Side-chain substitutions in a minibinder against a Hylemonella gracilis transporter

A site built mostly from β-strands poses a particular chemical problem. Its backbone is largely occupied in hydrogen bonds between strands, so a helical binder must rely mainly on side chains for its grip. On this transporter from Hylemonella gracilis, the site mixed aromatic and aliphatic residues with glycines, hydroxyl groups and aspartates, so a partner had both oily surface to cover and polar groups to satisfy.

The target sequence, which may be one domain of the protein, was: MLLVGMAVLASSAQAAGGHHAVDDATILAPRACVADAWVGDSATTLLHLGASCGVGPVEVGLSAEHERSLNSDSDYPSQTGLGLGLKWAHAVDPEVGLGLSYELGLDARPFPPEYALSSFNGLFTWTPSWSARREYALHLNIGTDIVDGRNGGGDEDYSRWGVALEWTPDGARLPAMMTDMGQWSFIGERFRRFEADYLRLGLRIGVGRNGNIDISRQQGVSGTDEGGRWFFGVTMPLEIR

The starting binder, 78 residues long, was: SRRFFLRILDFLLRIAPDPLSAGFSGFFVYLFSRRAAREGELSDEEVEEIYREITRRLSPEERRAFEAFVDFFLGRRR

This is the structural model for those sequences.
Amino acid sequence: MLLVGMAVLASSAQAAGGHHAVDDATILAPRACVADAWVGDSATTLLHLGASCGVGPVEVGLSAEHERSLNSDSDYPSQTGLGLGLKWAHAVDPEVGLGLSYELGLDARPFPPEYALSSFNGLFTWTPSWSARREYALHLNIGTDIVDGRNGGGDEDYSRWGVALEWTPDGARLPAMMTDMGQWSFIGERFRRFEADYLRLGLRIGVGRNGNIDISRQQGVSGTDEGGRWFFGVTMPLEIR
Amino acid sequence: SRRFFLRILDFLLRIAPDPLSAGFSGFFVYLFSRRAAREGELSDEEVEEIYREITRRLSPEERRAFEAFVDFFLGRRR
């Protein structure tokens, strides 16, 4: 049936970036670029490679995804998708910690089974000043996915939404073993894509100036038989002088 | 309700930083009004009125962007 194209835009390379189902509202600074890779592991293996850059007021991203069955002789042994993403700010107020941005994604699987997908997402982020370091972030996504109707069905509009809570505790609250690795963030997400709901819990470790590694577990909650999937990812800056 | 969507539109247009953002805000409101109609929360007539009201509130440049988004992404579906 329909294979889900993943949103492929990478966030800013600050420690708040990384692989998320719910995007934040931040935009890469002009001429800042990042590359990312992640793998999702369950009954199938999903591999993602992406790169994004700030181009003036817009973040532009390109990606490729490849999914293969753990049993290579299965009915759908492999599939490849390509993505183009645009992300830009509608309103940002750093003093109150608010951001509102838009995201447009175009995804295609050019090889059988072929499909095309247009994604539209409104992105909201709030980082309250309850602590001096703004340890908490709330992210909301509201949007829609439009699947190409060339296959003779009616319109295939799918609601998408997500809520994420991100906590980046002050390093003084963590064991030295953890802080020696980098800055830790803990993320919980509840979201909907293609008539299925998910819960994802994960962590991210900011390493160096603009890099991170992350791990998370996604669990289907309703509308899907998906038991669970692990994700592992890396993000690195691409600053060539 | 129709008035809710138009209030959201007014807010987004007031804070829009440029014509592309304003046009896209109109497109976004229109998309959600169509979804609301499919879920039975609005009539098709209310969605058409929202479309007309969006085009009325946008400047010519913003309207061109809005209509381009609608034509490109929804043209086969209207």

All structures and binding effects described here were computed, and would need to be confirmed by experiment. Each mutant was made from, and compared with, the best design up to that point, called the template. Substitutions were always in the binder.

Mutant 1. Leucine 12 was changed to arginine, isoleucine 15 to valine and phenylalanine 28 to valine. In helix 1, Leu12 had made a backbone hydrogen bond to the target's His90, and Ile15 had rested against His90 and Ala91. Phe28, in helix 2, had covered target residues Tyr102, Phe120, Asn121 and Gly122. Predicted binding was reduced, and the mutant could not be placed reliably on the target. Valine probably could not fill the space of a ring lying over a glycine, although the other substitutions may have contributed.

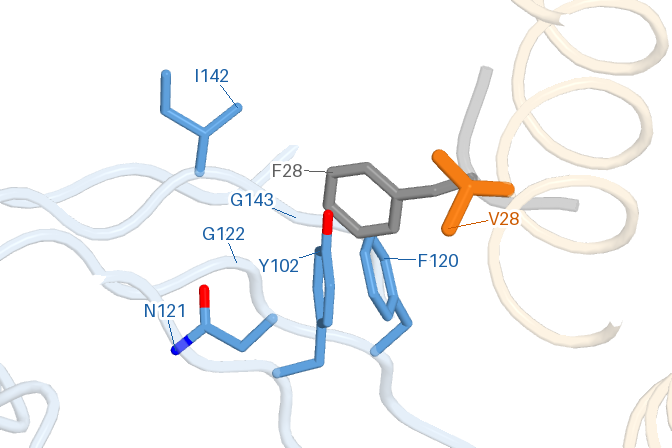
Phenylalanine 28 to valine near target Tyr102, Phe120, Asn121 and Gly122, with the old side chain gray, the new one orange and target residues blue. Here and below, any dashes link polar atoms that lie close in one sampled model; the text counts only contacts that most of the models share.

Mutant 2. Alanine 37, a helix 2 residue with no lasting target contact, was changed to lysine. The mutant was predicted to bind more tightly and became the template. Lys37 made no steady contact either, while the binder's Arg35 lost its packing against target Asp157 and its hydrogen bond to Ser159. The contacts did not explain the gain.

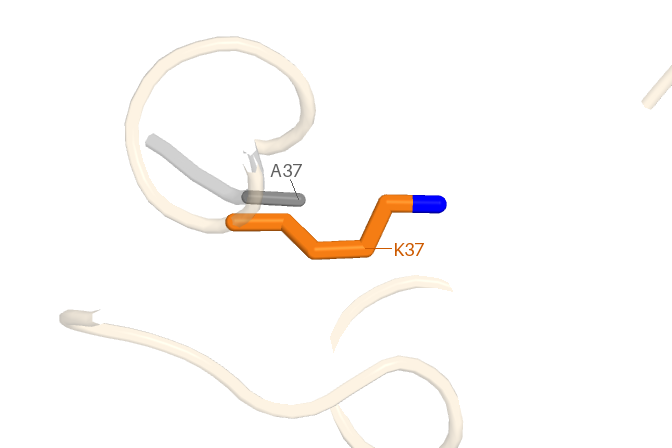
Alanine 37 to lysine, with no target residue near enough to be drawn.

Mutant 3. Leucine 31 was changed to asparagine and aspartate 44 to glutamate. Leu31, in helix 2, had lain against the target's Phe120 and Thr144, whereas Asp44, in helix 3, had no regular partner on the target. Predicted binding was greatly improved, and both substitutions were carried forward. Asn31 still touched Phe120 and now hydrogen-bonded to Thr144, while Glu44 stayed out of the interface. Elsewhere, binder Phe24 reached target Leu104, binder Phe72 reached Leu106, and Arg35 recovered its bond to Ser159. Giving the threonine a polar partner, which leucine's side chain cannot be, plausibly helped, but neither substitution was tested alone.

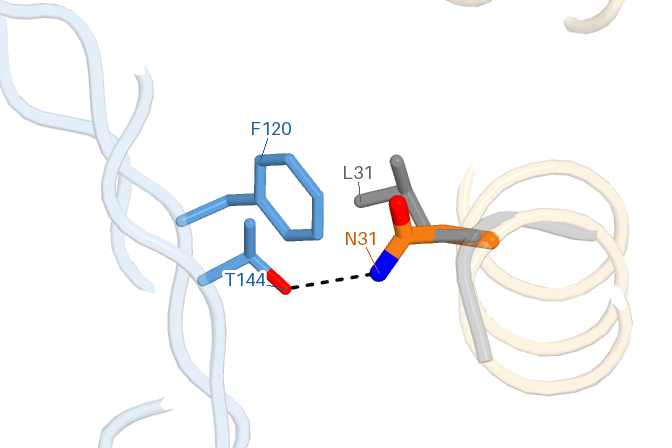
Leucine 31 to asparagine beside target Phe120 and Thr144.

Mutant 4. Serine 25 was changed to phenylalanine and glycine 75 to arginine. Ser25, in helix 2, had hydrogen-bonded to the target's Tyr102; Gly75, in helix 4, had made no persistent contact. The pair was predicted to be severely damaging, and no trustworthy model of the complex emerged. A bulky ring in place of a small hydroxyl would remove the bond and might crowd the tyrosine, though an effect of Arg75 could not be excluded.

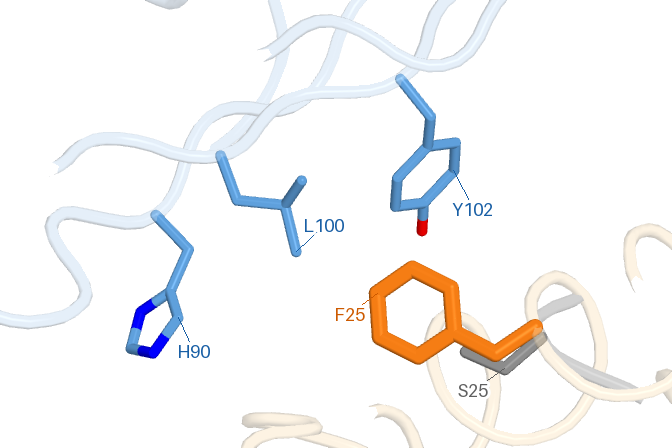
Serine 25 to phenylalanine among target His90, Leu100 and Tyr102.

Mutant 5. Alanine 16 was changed to methionine and phenylalanine 72 to isoleucine. Ala16, in the loop after helix 1, had only grazed the target's His90, and Phe72, in helix 4, had leaned on Leu106. The calculation disfavored this mutant. Met16 packed against target His90, Leu100 and Tyr102, and binder Ile15 gained Val92 and Leu100. However, binder Leu12, Ile15 and Pro17 all lost their hold on His90, and Ile72 no longer reached Leu106. The new packing apparently did not repay the loss of established contacts.

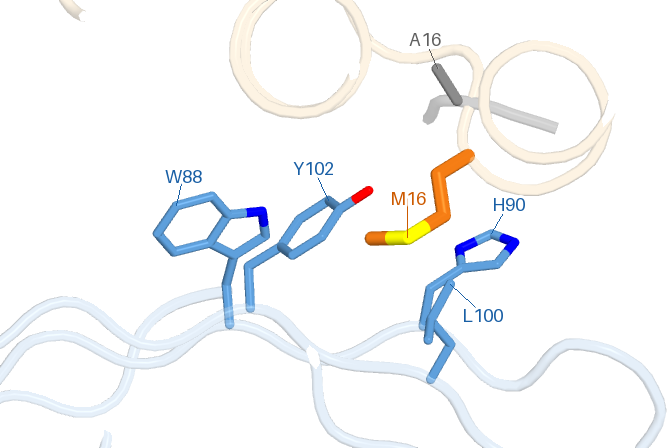
Alanine 16 to methionine near target Trp88, His90, Leu100 and Tyr102.

Mutant 6. Arginine 2, in helix 1, was changed to lysine, and glutamate 41, in a loop, to arginine. Neither had been in steady contact with the target. Predicted binding was essentially unchanged, and the template was kept. The new side chains also stayed clear of the interface, which probably explained their lack of effect. Binder Arg77 gained a contact with target Asp157, to no evident benefit.

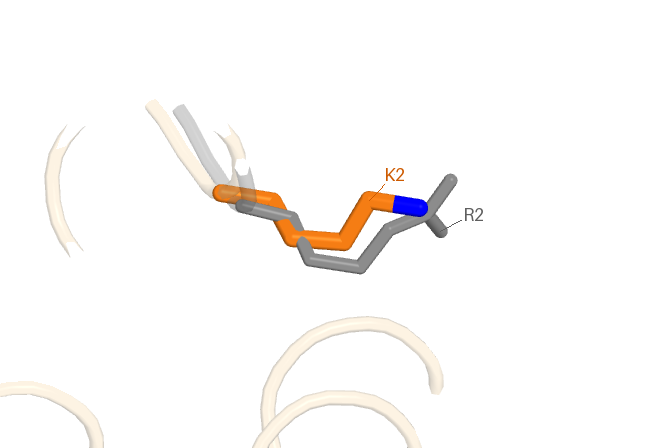
Arginine 2 to lysine, too far from the target for any of its residues to appear.

Mutant 7. Leucine 12 was changed to valine and arginine 35 to lysine. Leu12 had bonded to the target's His90 through the backbone. Arg35, in helix 2, had hydrogen-bonded to the backbone of target Gly143 and to Ser159, against which it also packed. These substitutions were expected to reduce affinity and were not kept. Val12 preserved the backbone bond. Lys35 kept the bond to Ser159 and formed a salt bridge with Asp157, but lost Gly143 and the packing. Arginine's broad guanidinium group may span this polar patch better than lysine's amine, although the smaller side chain at position 12 could also have been responsible.

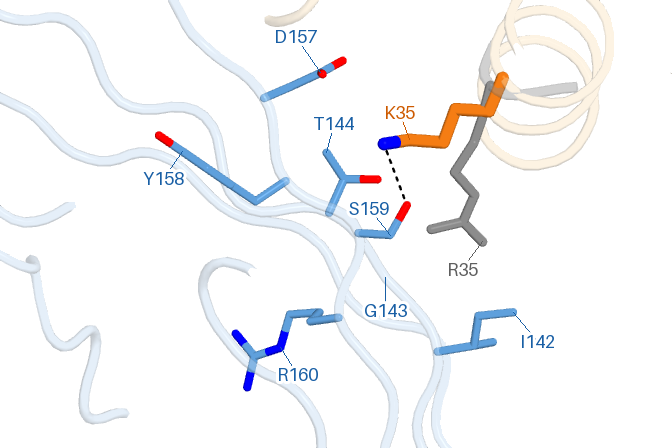
Arginine 35 to lysine, with target residues including Gly143, Asp157 and Ser159.

Mutant 8. Glutamate 41, the loop residue without a lasting target contact, was changed to arginine, this time alone. The substitution was predicted to be tolerated but gave no advantage, so the template stood. Arg41 found no partner, and binder Phe28 lost a contact with target Ile142 at no apparent cost. Reversing the charge here seemed to matter little.

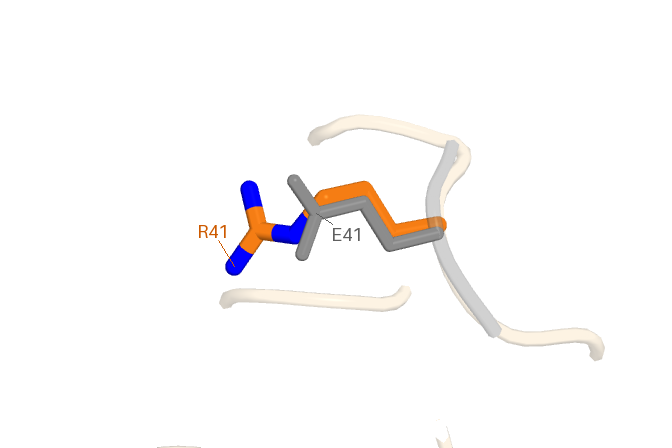
Glutamate 41 to arginine, with no target residue within drawing range.

Mutant 9. Leucine 12 was changed to methionine, phenylalanine 32 to leucine and phenylalanine 69 to leucine. Leu12 had supplied the backbone bond to target His90. Phe32, in helix 2, had covered the target's Ile142 and Gly143, while Phe69, in helix 4, had only brushed Leu104. The mutant was predicted to bind far more weakly, and its position on the target was uncertain. Leucine may have covered the glycine less well than a flat ring, or losing two aromatics may have loosened the binder's own packing; the causes could not be separated.

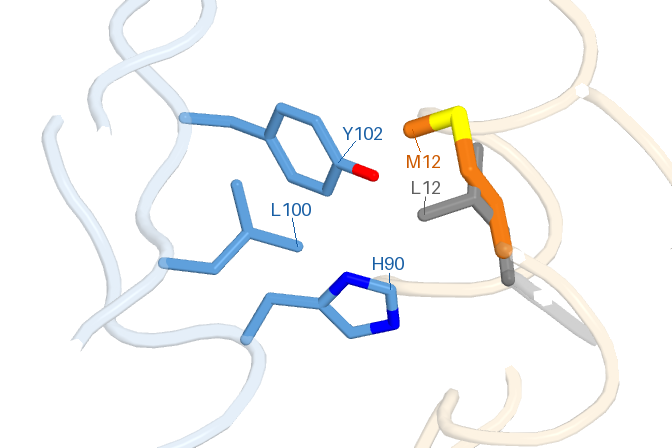
Leucine 12 to methionine near target His90, Leu100 and Tyr102.

Mutant 10. Along helix 2, serine 21 was changed to aspartate, serine 25 to glutamine and arginine 38 to glutamine. The serines had hydrogen-bonded to the target's Trp88 and Tyr102, respectively, and Arg38 had formed a salt bridge with Asp157. Predicted binding was sharply reduced, with no dependable binding mode. All the replacements were polar, but polarity alone was apparently insufficient. Aspartate put a charge beside an aromatic ring, Gln25 needed more room than serine, as Phe25 had, and neutral Gln38 could not form a salt bridge.

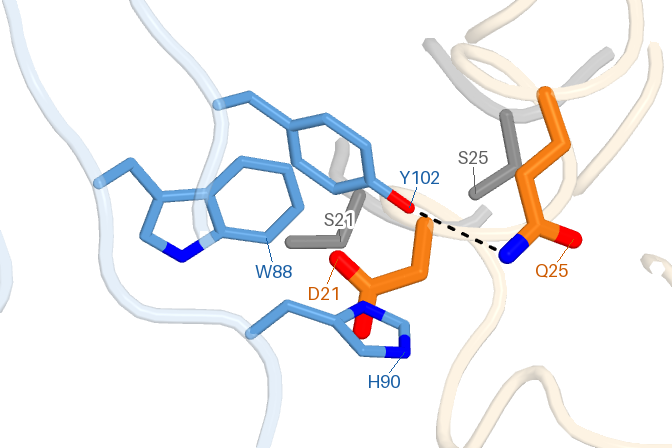
Serine 21 to aspartate and serine 25 to glutamine, facing target Trp88, His90 and Tyr102.

Mutant 11. Proline 17 was changed to alanine, phenylalanine 73 to arginine and leucine 74 to isoleucine. Pro17, in a loop, had rested on the target's His90. In helix 4, Phe73 had nestled among target Leu104, Ser118, Phe120 and Ile146, and Leu74 had skimmed Ile146. The combination was strongly disfavored by the calculation. Arg73 kept Ile146 and made a salt bridge with Asp157, but gave up its other partners. Ala17 scarcely reached His90, and Ile74 made no steady contact. Binder Phe24 also lost target Leu104, and Phe28 lost Phe120. A charged side chain probably suited this largely nonpolar hollow poorly.

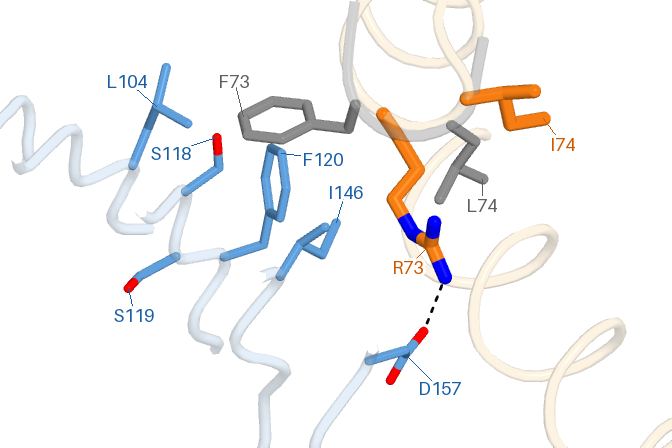
Phenylalanine 73 to arginine and leucine 74 to isoleucine, with target residues including Leu104, Phe120, Ile146 and Asp157.

Mutant 12. Phenylalanine 73, which packed against the target's Leu104, Ser118, Phe120 and Ile146, was changed to tyrosine. This single substitution was predicted to be damaging. Tyr73 retained all those contacts and even added a hydrogen bond to the backbone of target Ser119. The bond may not have repaid the cost of taking a hydroxyl out of water. Together with the arginine mutant, this suggested a preference for a wholly nonpolar side chain.

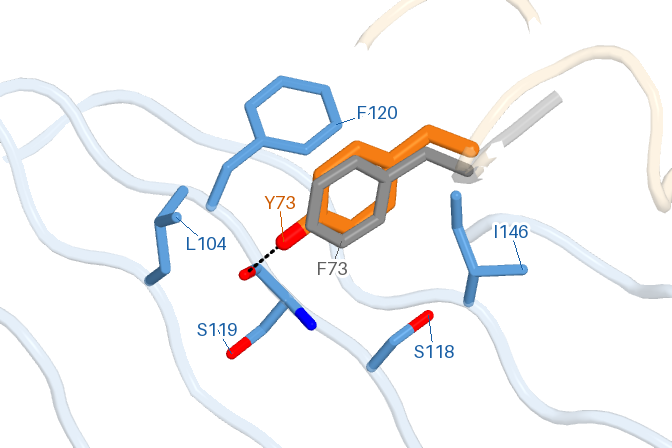
Phenylalanine 73 to tyrosine among target Leu104, Ser118, Ser119, Phe120 and Ile146.

Mutant 13. Serine 21 was changed to proline, phenylalanine 28 to methionine and arginine 35 to histidine, all in helix 2. Ser21 had bonded to the target's Trp88, Phe28 had spanned Tyr102, Phe120, Asn121, Gly122 and Ile142, and Arg35 had bonded to Gly143 and Ser159. A large drop in affinity was expected, and the complex could not be modelled with confidence. Any of the three could have contributed: proline lacks the hydroxyl, methionine lacks the flat ring, and histidine is shorter than arginine and usually uncharged.

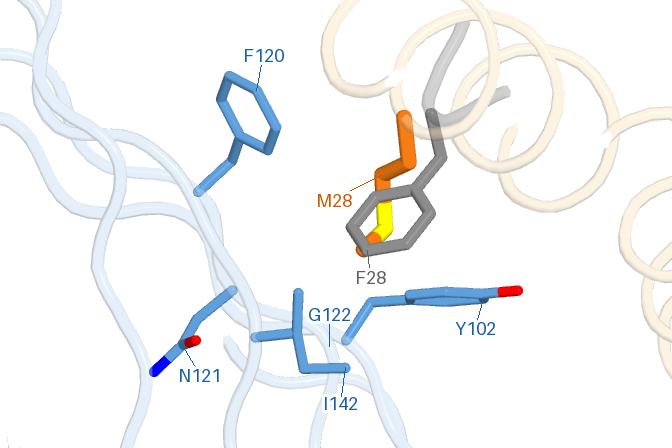
Phenylalanine 28 to methionine near target Tyr102, Phe120, Asn121, Gly122 and Ile142.

Mutant 14. Isoleucine 15 was changed to threonine, asparagine 31 to tryptophan and serine 33 to alanine. Ile15 had packed against the target's His90 and Ala91, Asn31 had touched Phe120 and bonded to Thr144, and Ser33, in helix 2, had no steady partner. The substitutions were predicted to be advantageous, and this mutant became the template. Thr15 hydrogen-bonded to His90. Trp31 kept the bond to Thr144 while packing against Phe120, Thr144, Ile146 and Asp157, and Ala33 remained out of contact. Binder Phe32 also gained target Phe120, and Arg35 formed a salt bridge with Asp157. Tryptophan plausibly combined asparagine's ability to donate a hydrogen bond with a large packing surface, though the gain belonged to the set as a whole.

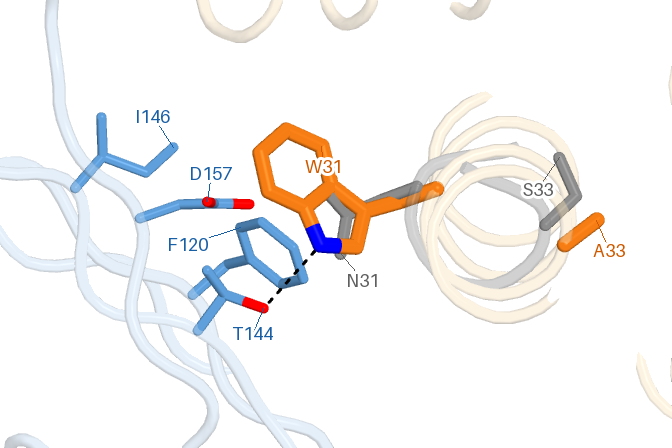
Asparagine 31 to tryptophan and serine 33 to alanine, with target Phe120, Thr144, Ile146 and Asp157.

Mutant 15. Phenylalanine 11, in helix 1, which had only lightly touched the target's Leu100, was changed to tyrosine. Predicted binding was about the same, and the substitution was not adopted. Tyr11 made glancing contacts with Ala91 and Leu100. At this edge of the interface the added hydroxyl could probably remain in water, unlike the one at position 73.

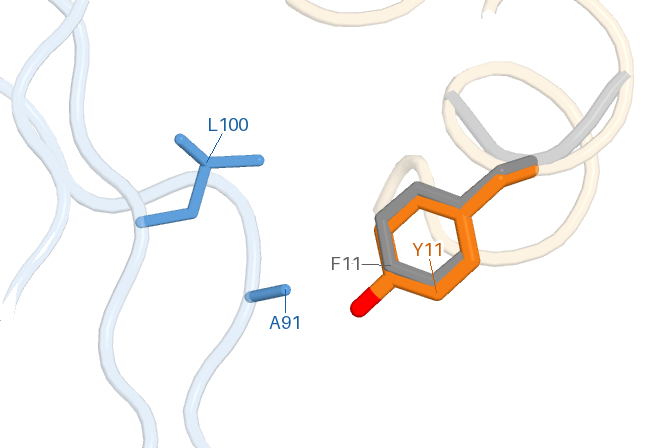
Phenylalanine 11 to tyrosine beside target Ala91 and Leu100.

The best design overall was mutant 14, which was predicted to bind far more tightly than the starting binder, with a confidently modelled interface. It differed from the start at Thr15, Trp31, Ala33, Lys37 and Glu44.

Its sequence was: SRRFFLRILDFLLRTAPDPLSAGFSGFFVYWFARRAKREGELSEEEVEEIYREITRRLSPEERRAFEAFVDFFLGRRR

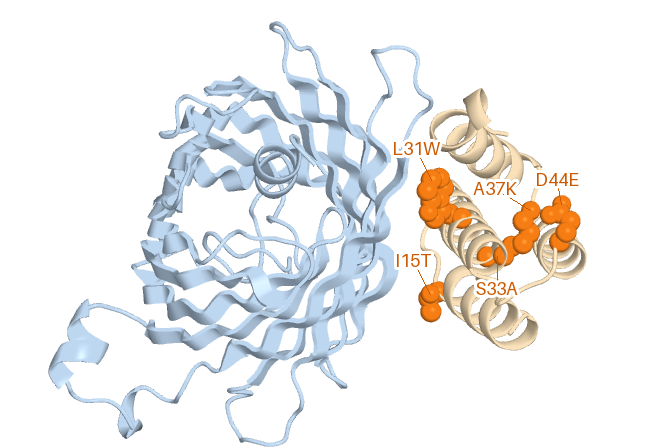
The final complex, with the target pale blue, the binder pale orange and side chains that differ from the start as orange spheres.

For this target, the predictions favored an aromatic core. Binder Phe24, Phe27, Phe28, Phe32 and Phe73 gathered around target Phe120 and reached out to Tyr102, Leu104, Ile142 and the strand glycines, with Phe72 covering Leu106. Position 31 fared best with a side chain that could both pack and hydrogen-bond to target Thr144.

Around that core, the favored designs had small serines at 21 and 25 for target Trp88 and Tyr102, and arginines at 35 and 38 for the patch around Asp157 and Ser159. The target's His90 was held by the binder's Leu12 backbone, Thr15 and Pro17.

The calculations argued against adding polarity at position 73. Less directly, since those substitutions came in groups, they also disfavored replacing the interface rings with aliphatic side chains, or giving up the two serines or the two arginines. An extra hydrogen bond or salt bridge was no guarantee of tighter predicted binding, and seemed to help only when the surrounding packing was preserved.